# Designing a nanobody against an Acinetobacter immunity protein

The target is an Immunity protein 30 domain-containing protein from Acinetobacter: MQDVREGLLILENKEVDNIAEVHSFEQIREILIFALSDSTSEYWTILALNLLSKKSEYISDEIILILKEIAGMPKKYTQKTRHEALKIFKQQKWKY

The starting nanobody, numbered sequentially rather than by an antibody scheme, is: EVQLVESGGGLVQPGRSLTLSCAASGFTSSLNNMGWYRQAPGKQRELVALIGKGAAIYADSVKGRFTISRDNAKNSIYLQMNSLRPEDTALYYCAKLVLTTTRTSAYLKKYWGQGTQVTVSS

Predicted starting complex, target first:
Amino acid sequence: MQDVREGLLILENKEVDNIAEVHSFEQIREILIFALSDSTSEYWTILALNLLSKKSEYISDEIILILKEIAGMPKKYTQKTRHEALKIFKQQKWKY
Amino acid sequence: EVQLVESGGGLVQPGRSLTLSCAASGFTSSLNNMGWYRQAPGKQRELVALIGKGAAIYADSVKGRFTISRDNAKNSIYLQMNSLRPEDTALYYCAKLVLTTTRTSAYLKKYWGQGTQVTVSS
């Protein structure tokens, strides 16, 4: 069965440049947004944050907002996850 | 049919205030992200403010002067613009972000209103 959750598997690839060679920029950004959303587990959210820390070109206005929301959700996300989201958010906030 | 309808623009003097409104209809999105962008003549459309479930972000140029808010009962957002400056002159667009999933993909679509003009001039 294929669905968008199968697309999340690209986030398990530790070779970030390989992901970009097979998938379009837009496809990767959309999977990142899905992984950061309430609809996925923290496992996928952590992987998305890891990718964004390495490839900031995928960050968009939408992702910046979501990062700020994750950082403020102590009931849903662990401290490690919230800290990583906040770290990425603060890096982009200083540029805007 | 999906629609975003802006209102509240106008001609004002520097230092004055305006409130923009945006009413959304026809959306069934799971994402709650809405916001305001603006475009001045000869420039690219730029972010002004976004609001989600529990957070908002602002462009640096408007922080402390503009406030975005939401009324979920009216499915509307507002932009309170204080201490207006000539550089705030632009066509202001409401936007709503919709994440749509299929069996094989996710895609993000951004919907735009027609825009409301704000002119700040002496």
């Amino acid at each position: 069965m294929q669905d968008v959750r199968e697309g999340l598997l690209i986030l398990e690839n530790k070779e970030v440049d390989n992901i970009a060679e097979v998938h379009s920029f837009e496809q990767i950004r959309e999977i990142l947004i899905f992984a950061l959303s309430d609809s996925t587990s923290e496992y996928w959210t952590i992987l998305a944050l890891n990718l964004l820390s390495k490839k900031s070109e995928y960050i968009s206005d939408e992702i910046i907002l979501i990062l700020k929301e994750i950082a403020g959700m102590p009931k849903k996300y662990t401290q490690k996850t919230r800290h990583e989201a906040l770290k990425i958010f603060k890096q982009q906030k200083w540029k805007y | 049919e999906v629609q975003l309808v802006e209102s509240g623009g106008g001609l004002v003097q520097p230092g004055r205030s305006l409130t923009l409104s945006c009413a959304a209809s026809g959306f069934t999105s799971s994402l709650n992200n809405m916001g305001w962008y603006r475009q001045a003549p000869g420039k690219q459309r730029e972010l002004v403010a976004l609001i989600g479930k529990g957070a908002a972000i602002y462009a640096d140029s408007v922080k402390g002067r503009f406030t975005i808010s939401r009324d979920n009962a009216k499915n509307s957002i507002y932009l309170q613009m204080n201490s207006l400056r000539p550089e705030d002159t632009a066509l202001y667009y409401c936007a709503k972000l919709v994440l749509t999933t299929t069996r094989t993909s996710a895609y993000l679509k951004k919907y735009w209103g027609q825009g409301t003009q704000v002119t700040v001039s002496s």

All structures and binding effects here are computed rather than measured, so read each as a prediction.

## CDR2 and the tip of CDR3

Does arginine in place of binder Leu50, with methionine in place of Ile57, make the association less stable?

Result: Yes, it is predicted to be far less stable. In the starting design, our template, these CDR2 residues lie against a target helix, Leu50 on Asp61 and Ile57 on Ile64 and Leu65. The mutant has no reliable docking arrangement, perhaps because the longer side chains fit this surface poorly.

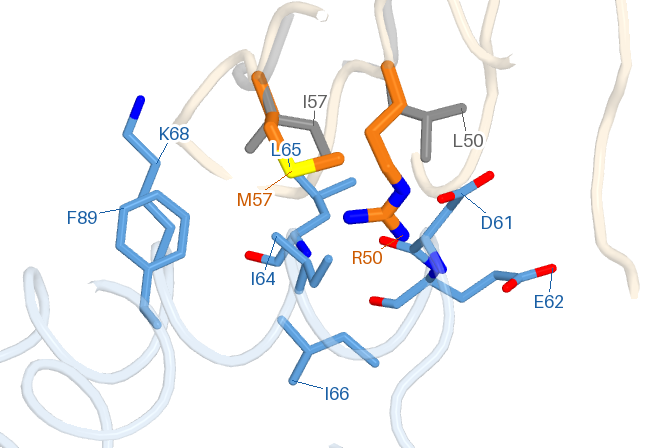
Arg50 and Met57 overlaid on the template pose near target Asp61, Ile64 and Leu65, with old side chains gray, new ones orange and target residues blue. Each close-up shows one of several predicted models, with close polar atoms joined by dashes; the discussion ignores those that don't recur across predictions.

Would valine in place of binder Thr102, methionine in place of Arg103 and lysine in place of Tyr107 hurt binding?

Result: No, little effect is predicted, and the template is kept. Arg103 had backbone hydrogen bonds to target Asp3 and Val4, while the other two CDR3 residues only grazed the target. The binder shifts and none of the replacements holds a lasting contact, so the contacts do not explain the tie.

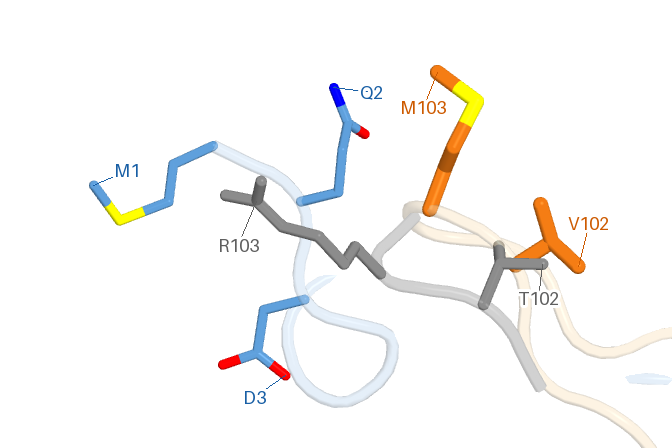
The Met103 and Val102 substitutions, with target Met1, Gln2 and Asp3.

Imagine the template with aspartate in place of Asn33, glycine in place of Arg103 and serine in place of Ala106. How would its affinity compare?

Result: Predicted affinity is much lower. Asn33 in CDR1 rested on target Leu65, and the mutant cannot be placed with confidence. A negative charge near target Glu62 and Glu69 may be repelled, though the CDR3 substitutions could contribute.

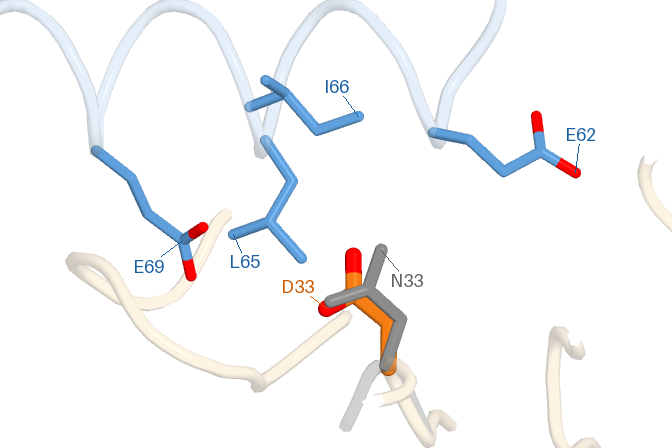
The Asp33 substitution on the template pose, near target Glu62, Leu65 and Glu69.

Would arginine in place of binder Gly52, glycine in place of Leu97 and isoleucine in place of Ala106 tighten or loosen the grip?

Result: Loosen it greatly, by prediction. Gly52 in CDR2 skimmed target Leu65 and Glu69, and Leu97 in CDR3 leaned on target Glu62. No convincing complex emerges, possibly because arginine crowds the helix while glycine removes a supporting side chain.

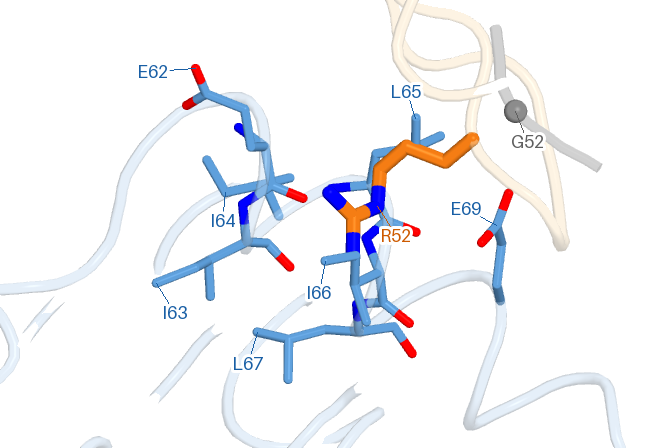
The Arg52 substitution on the template pose, beside target Leu65, Ile66 and Glu69.

Does alanine in place of binder Gly52, with leucine in place of Arg103, destabilize the association?

Result: Yes, modelled stability drops sharply, and the binding position becomes uncertain. Arg103 was replaced earlier without evident cost, so suspicion falls on position 52, where even a methyl group may be too much.

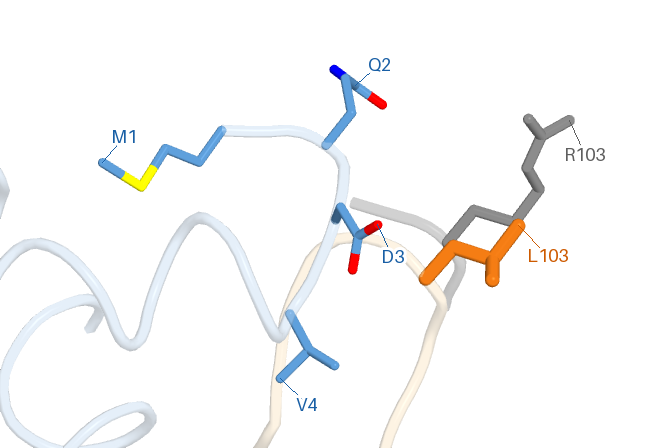
The Leu103 substitution, with target Met1 through Val4.

Would tyrosine in place of binder Gly54 and methionine in place of Ile57 hurt how the binder sticks?

Result: Yes, they are predicted to hurt badly. Gly54 in CDR2 only brushed target Glu69, whereas Ile57 covered a hydrophobic patch. The mutant finds no settled position. Methionine at 57 has now appeared in two poor mutants, hinting that isoleucine's branched shape matters.

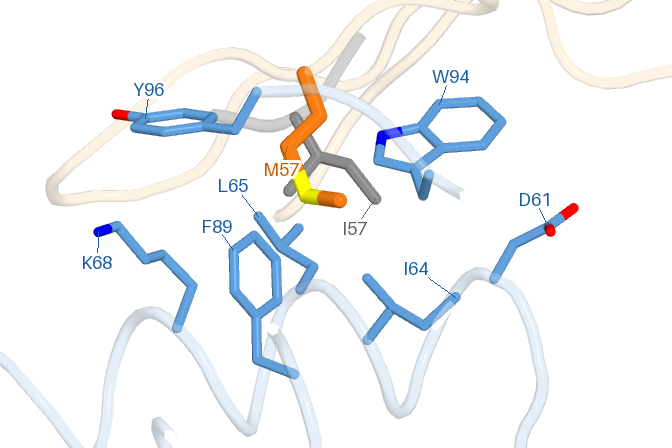
The Met57 substitution, with target Ile64, Leu65 and Tyr96.

Imagine phenylalanine in place of binder Leu50, aspartate in place of Thr104 and arginine in place of Ser105. How would affinity compare?

Result: It is expected to be far lower. Thr104 and Ser105 in CDR3 lightly touched the target's N-terminus, and the mutant has no dependable pose. Aspartate near target Asp3 could be repelled, or the ring could be too bulky where Leu50 met target Asp61.

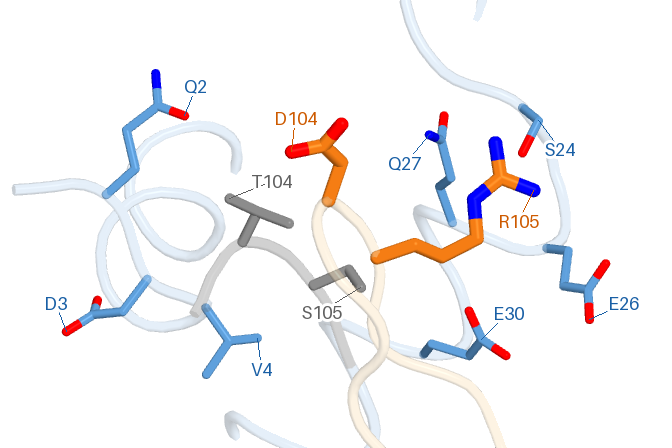
The Asp104 and Arg105 substitutions on the template pose, near target Asp3, Val4 and Glu30.

Would glutamine in place of binder Leu97, aspartate in place of Ala106 and leucine in place of Tyr107 tighten or loosen the grip?

Result: Neither, by prediction, so the template stays. Gln97 still meets target Glu62, Asp106 makes no lasting contact, and Leu107 settles on target Val4, Glu30 and Phe34. Binder Gly54 gains a backbone hydrogen bond to target Glu69, but Leu108 loses its bond to target Glu30 and Thr101 leaves target Val4. Gains and losses may cancel.

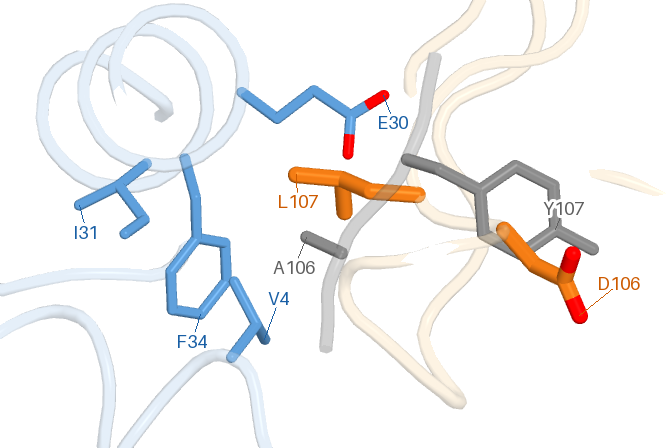
The Leu107 and Asp106 substitutions, with target Val4, Glu30 and Phe34.

## The target helix around Leu65 and Glu69

Do tyrosine in place of binder Gly52, valine in place of Gly54 and valine in place of Leu108 make the association less stable?

Result: Yes, much less stable in the prediction, with no clear docking mode. Both glycines lay near target Glu69, and Leu108 in CDR3 contacted target Glu30 and Glu62. A ring at 52 plausibly collides with the helix.

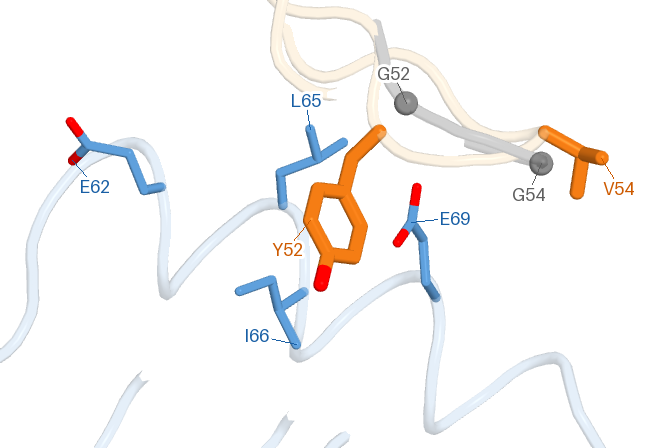
The Tyr52 and Val54 substitutions on the template pose, near target Leu65 and Glu69.

Would methionine in place of binder Gly52 and glutamate in place of Ala56 hurt binding?

Result: Yes, severe harm is predicted. Ala56 in CDR2 made a backbone hydrogen bond to target Lys68. Glutamate might seem a good partner for that lysine, yet no trustworthy pose appears, perhaps again because position 52 lacks room.

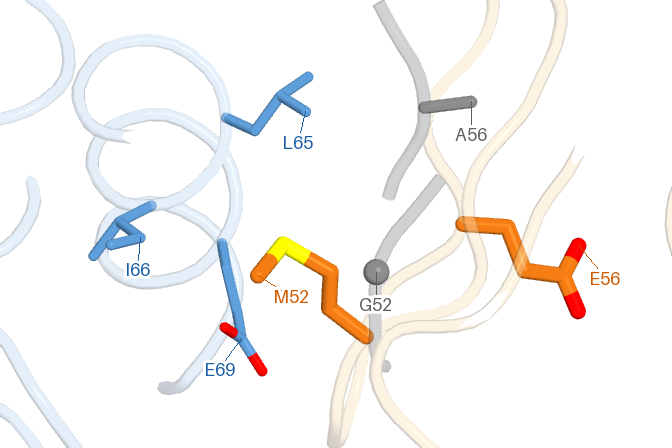
The Met52 and Glu56 substitutions, with target Leu65, Ile66 and Glu69.

Picture the template with methionine in place of Gly52, proline in place of Arg103 and isoleucine in place of Leu108. How would its affinity compare?

Result: Computed affinity is far lower, and the placement is unresolved. Proline lacks an amide hydrogen and could disturb backbone pairing with target Asp3 and Val4. However, every mutant lacking Gly52 has fared this poorly, whatever its other substitutions.

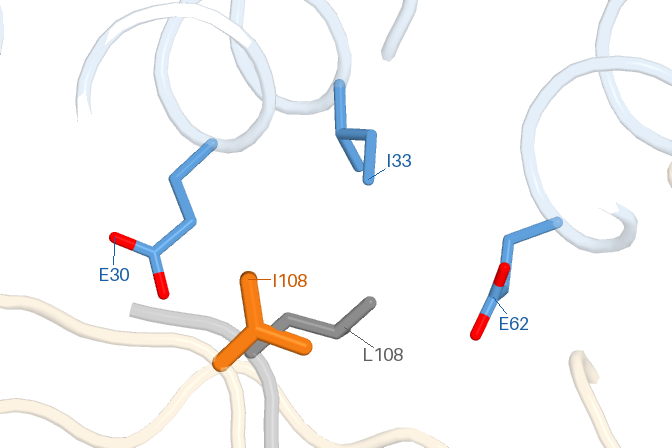
The Ile108 substitution on the template pose, near target Glu30, Ile33 and Glu62.

Would histidine in place of binder Leu50, asparagine in place of Ala55 and lysine in place of Ala106 tighten or loosen the grip?

Result: The predicted grip is much looser. Leu50 sat on target Asp61, and Ala55 in CDR2 nestled against target Lys68 and Glu69. The mutant lacks a credible pose, so it is only a guess that these spots prefer nonpolar side chains despite their charged neighbors.

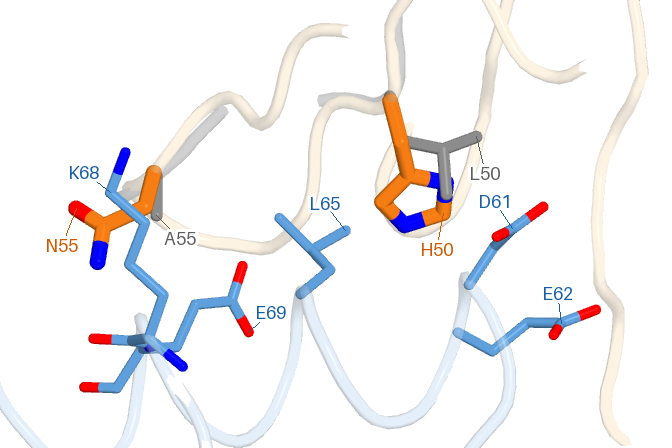
The Asn55 and His50 substitutions on the template pose, near target Asp61, Lys68 and Glu69.

Does threonine in place of binder Ala56, with tyrosine in place of Ser105, make the association less stable?

Result: No, it is predicted to become more stable, and this mutant becomes the template. Thr56 keeps the backbone bond to target Lys68, while Tyr105 only grazes target Val4 and Gln27. Binder Asn33 eases off target Leu65, and Thr101 off target Val4. These contacts do not explain the gain.

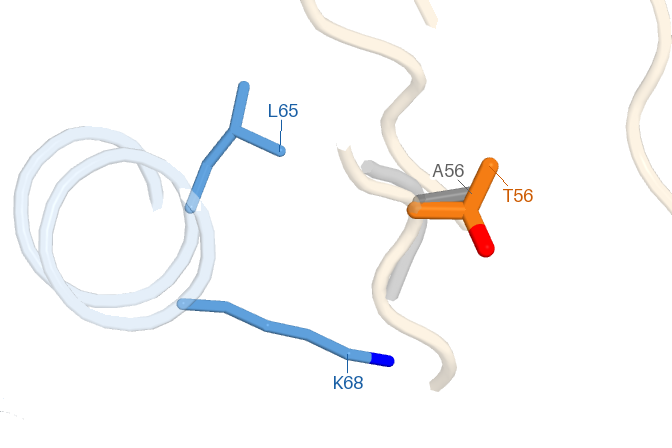
The Thr56 substitution, with target Leu65 and Lys68.

## The target's N-terminus and Phe34

Would arginine in place of binder Gly54, valine in place of Thr101 and phenylalanine in place of Leu108 hurt binding?

Result: No, they are predicted to help, and all enter the template. Arg54 keeps glycine's backbone bond to target Glu69 and adds packing against Glu69 and Met73. In CDR3, Val101 stays on target Phe34, while Phe108 gives up a backbone bond to target Glu30 but reaches Ile33 and Ile66 as well as Glu62.

Elsewhere, binder Ala106 gains a backbone bond to target Glu30, while the losses include binder Lys53's salt bridge to target Asp38. Broader hydrophobic contact may outweigh those losses, though no single substitution can be credited.

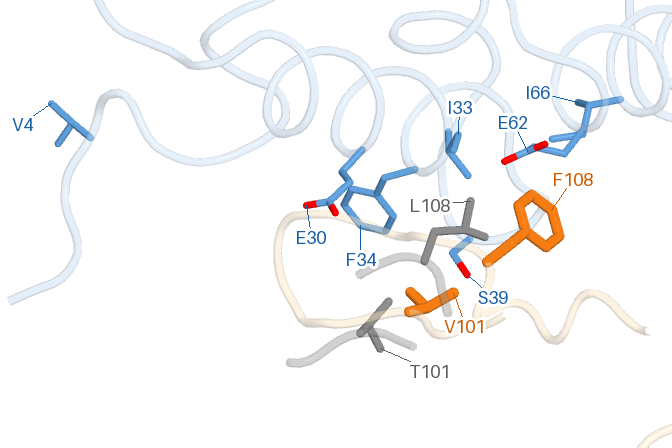
The Phe108 and Val101 substitutions, with target Ile33, Phe34, Glu62 and Ile66.

Imagine this template with serine in place of Asn33, glycine in place of Thr104 and leucine in place of Ala106. How would its affinity compare?

Result: Predicted affinity is higher, making this the new template. Gly104 pairs with the backbone of target Val4, whereas threonine made only glancing contacts. Ala106 had bonded to target Glu30 and touched Ile33 and Phe34; Leu106 instead bonds to the backbone of target Gln2 and covers Gln2, Val4, Glu30 and Phe34. Binder Leu99 and Val101 also gain packing, while Ser33 stays peripheral. Glycine's flexibility may let CDR3 align with the target's N-terminus as leucine fills the adjacent space.

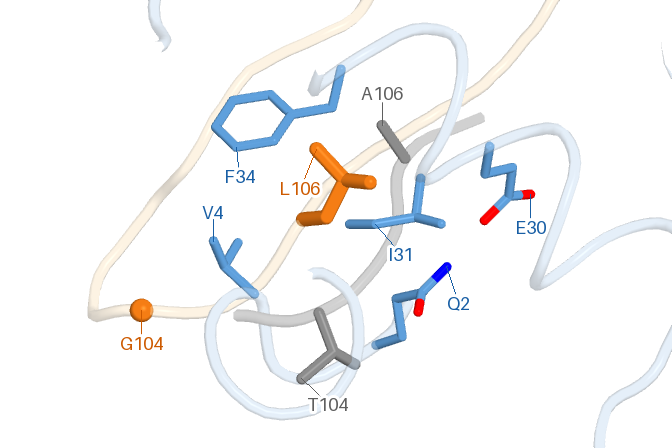
The Leu106 and Gly104 substitutions near target Gln2, Val4 and Phe34, with the old binder overlaid on the new pose.

Would glycine in place of binder Ser33, phenylalanine in place of Leu50 and tryptophan in place of Leu106 tighten or loosen the grip?

Result: Loosen it considerably, as modelled. The binder shifts, with Phe50 on target Leu65 instead of Asp61. Trp106 reaches target Ile31 but loses the Gln2 bond and Phe34, and binder Val101 leaves target Val4 and Phe34. The larger rings may push the interface out of alignment.

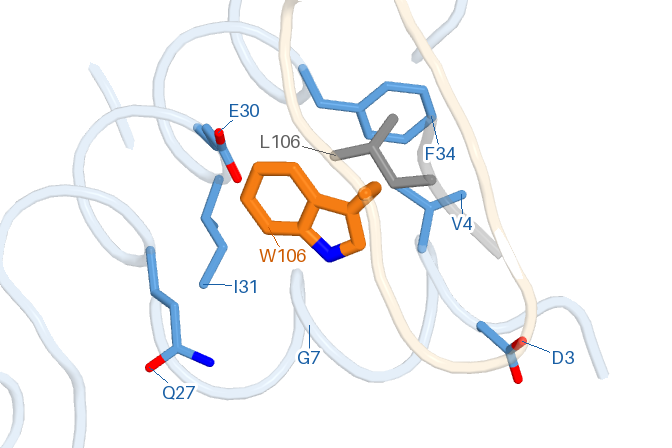
The Trp106 substitution, with target Val4, Glu30 and Ile31.

Do tyrosine in place of binder Ile57, leucine in place of Val101 and valine in place of Tyr105 destabilize the association?

Result: Yes, predicted stability falls steeply. The binder moves, taking position 57 from target Ile64, Leu65 and Tyr96 to Arg5, Leu8 and Phe34. Leu101 has no consistent partner, and Val105 loses tyrosine's hold on target Met1, Gln2 and Asp3. Tyrosine may not fit the patch that isoleucine occupied, although the CDR3 substitutions could also drive the move.

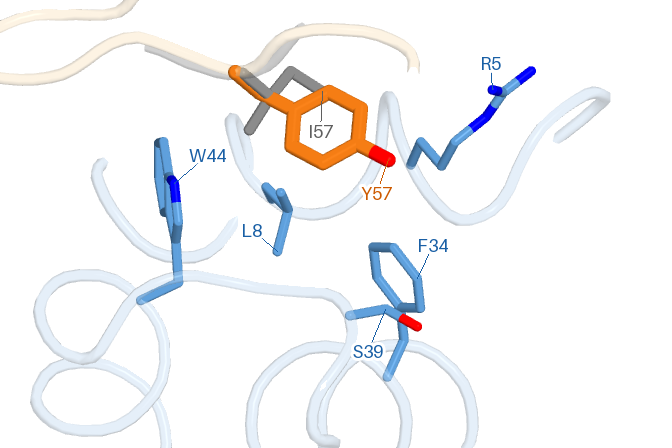
The Tyr57 substitution near target Arg5, Leu8 and Phe34, with the old binder overlaid on the new pose.

Would valine in place of binder Thr56, phenylalanine in place of Tyr58 and phenylalanine in place of Leu106 hurt binding?

Result: No, no real effect is predicted, and the template stands. In CDR2, Val56 preserves the backbone bond to target Lys68 and Phe58 remains marginal. Phe106 keeps leucine's contacts and adds target Asp3 and Ile31, but binder Leu99 leaves target Ile33 and Val101 leaves target Val4, perhaps offsetting that gain.

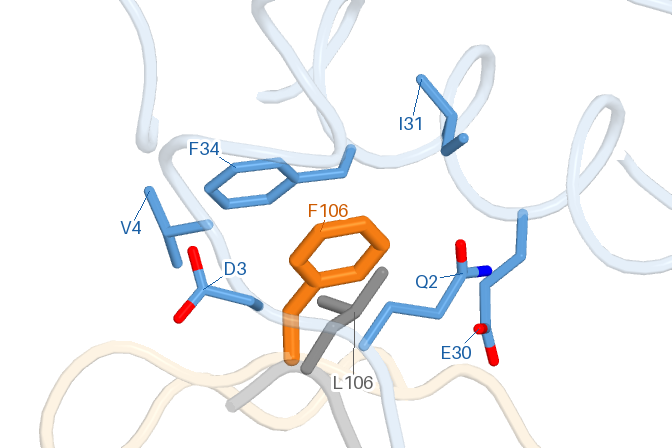
The Phe106 substitution, with target Gln2, Val4, Ile31 and Phe34.

Imagine phenylalanine in place of binder Leu99, valine in place of Gly104 and valine in place of Leu106. How would affinity compare?

Result: It is predicted to be much lower. Phe99 in CDR3 still covers target Ile33 and Phe34, but Val104 and Val106 lose the backbone bonds to target Val4 and Gln2. Binder Tyr105 also slips off target Met1 and Gln2. Although binder Arg103 picks up a bond to target Val4, the beta-branched valines may disfavor the loop shape needed for close pairing.

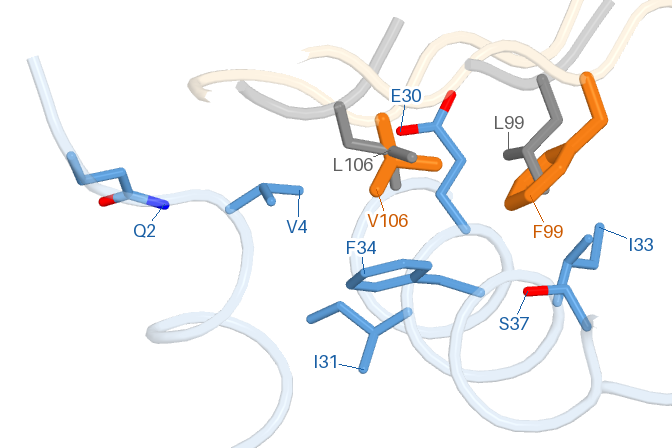
The Val106 and Phe99 substitutions, with target Val4, Ile33 and Phe34.

## The whole interface

The best design carries Ser33, Arg54, Thr56, Val101, Gly104, Tyr105, Leu106 and Phe108. Its interface is confidently modelled, and it is predicted to bind far better than the starting nanobody.

Its sequence is: EVQLVESGGGLVQPGRSLTLSCAASGFTSSLNSMGWYRQAPGKQRELVALIGKRATIYADSVKGRFTISRDNAKNSIYLQMNSLRPEDTALYYCAKLVLTVTRGYLYFKKYWGQGTQVTVSS

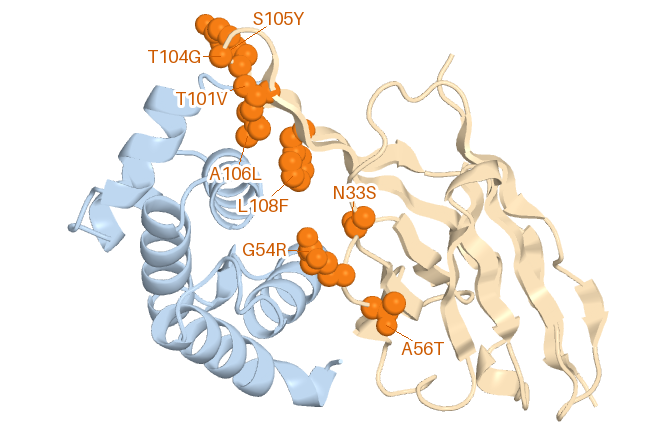
The final complex, with the target pale blue, the binder pale orange and substituted side chains as orange spheres.

Along the target helix from Asp61 to Glu69, the predictions favor a close fit from binder Leu50, Gly52 and Ile57. Every mutant altering one of these fares far worse, though none is changed alone. Binder residues 53, 54 and 56 supply backbone hydrogen bonds, with arginine accommodated at 54 and threonine or valine at 56. Binder Tyr37 hydrogen-bonds to target Asp61, and binder Lys110 forms a salt bridge with target Glu62; neither is varied.

Around target Val4, Ile33 and Phe34, the predictions favor hydrophobic CDR3 side chains: leucine at 99, valine at 101, leucine or phenylalanine at 106 and phenylalanine at 108. They also favor glycine at 104 and tyrosine at 105, with the loop's backbone paired to the target's N-terminus.

The predictions argue against any side chain at binder position 52, rings or charge at 50, and methionine or tyrosine at 57. More tentatively, they discourage aspartate at 33 or 104, tryptophan at 106, and valines at 104 and 106 together.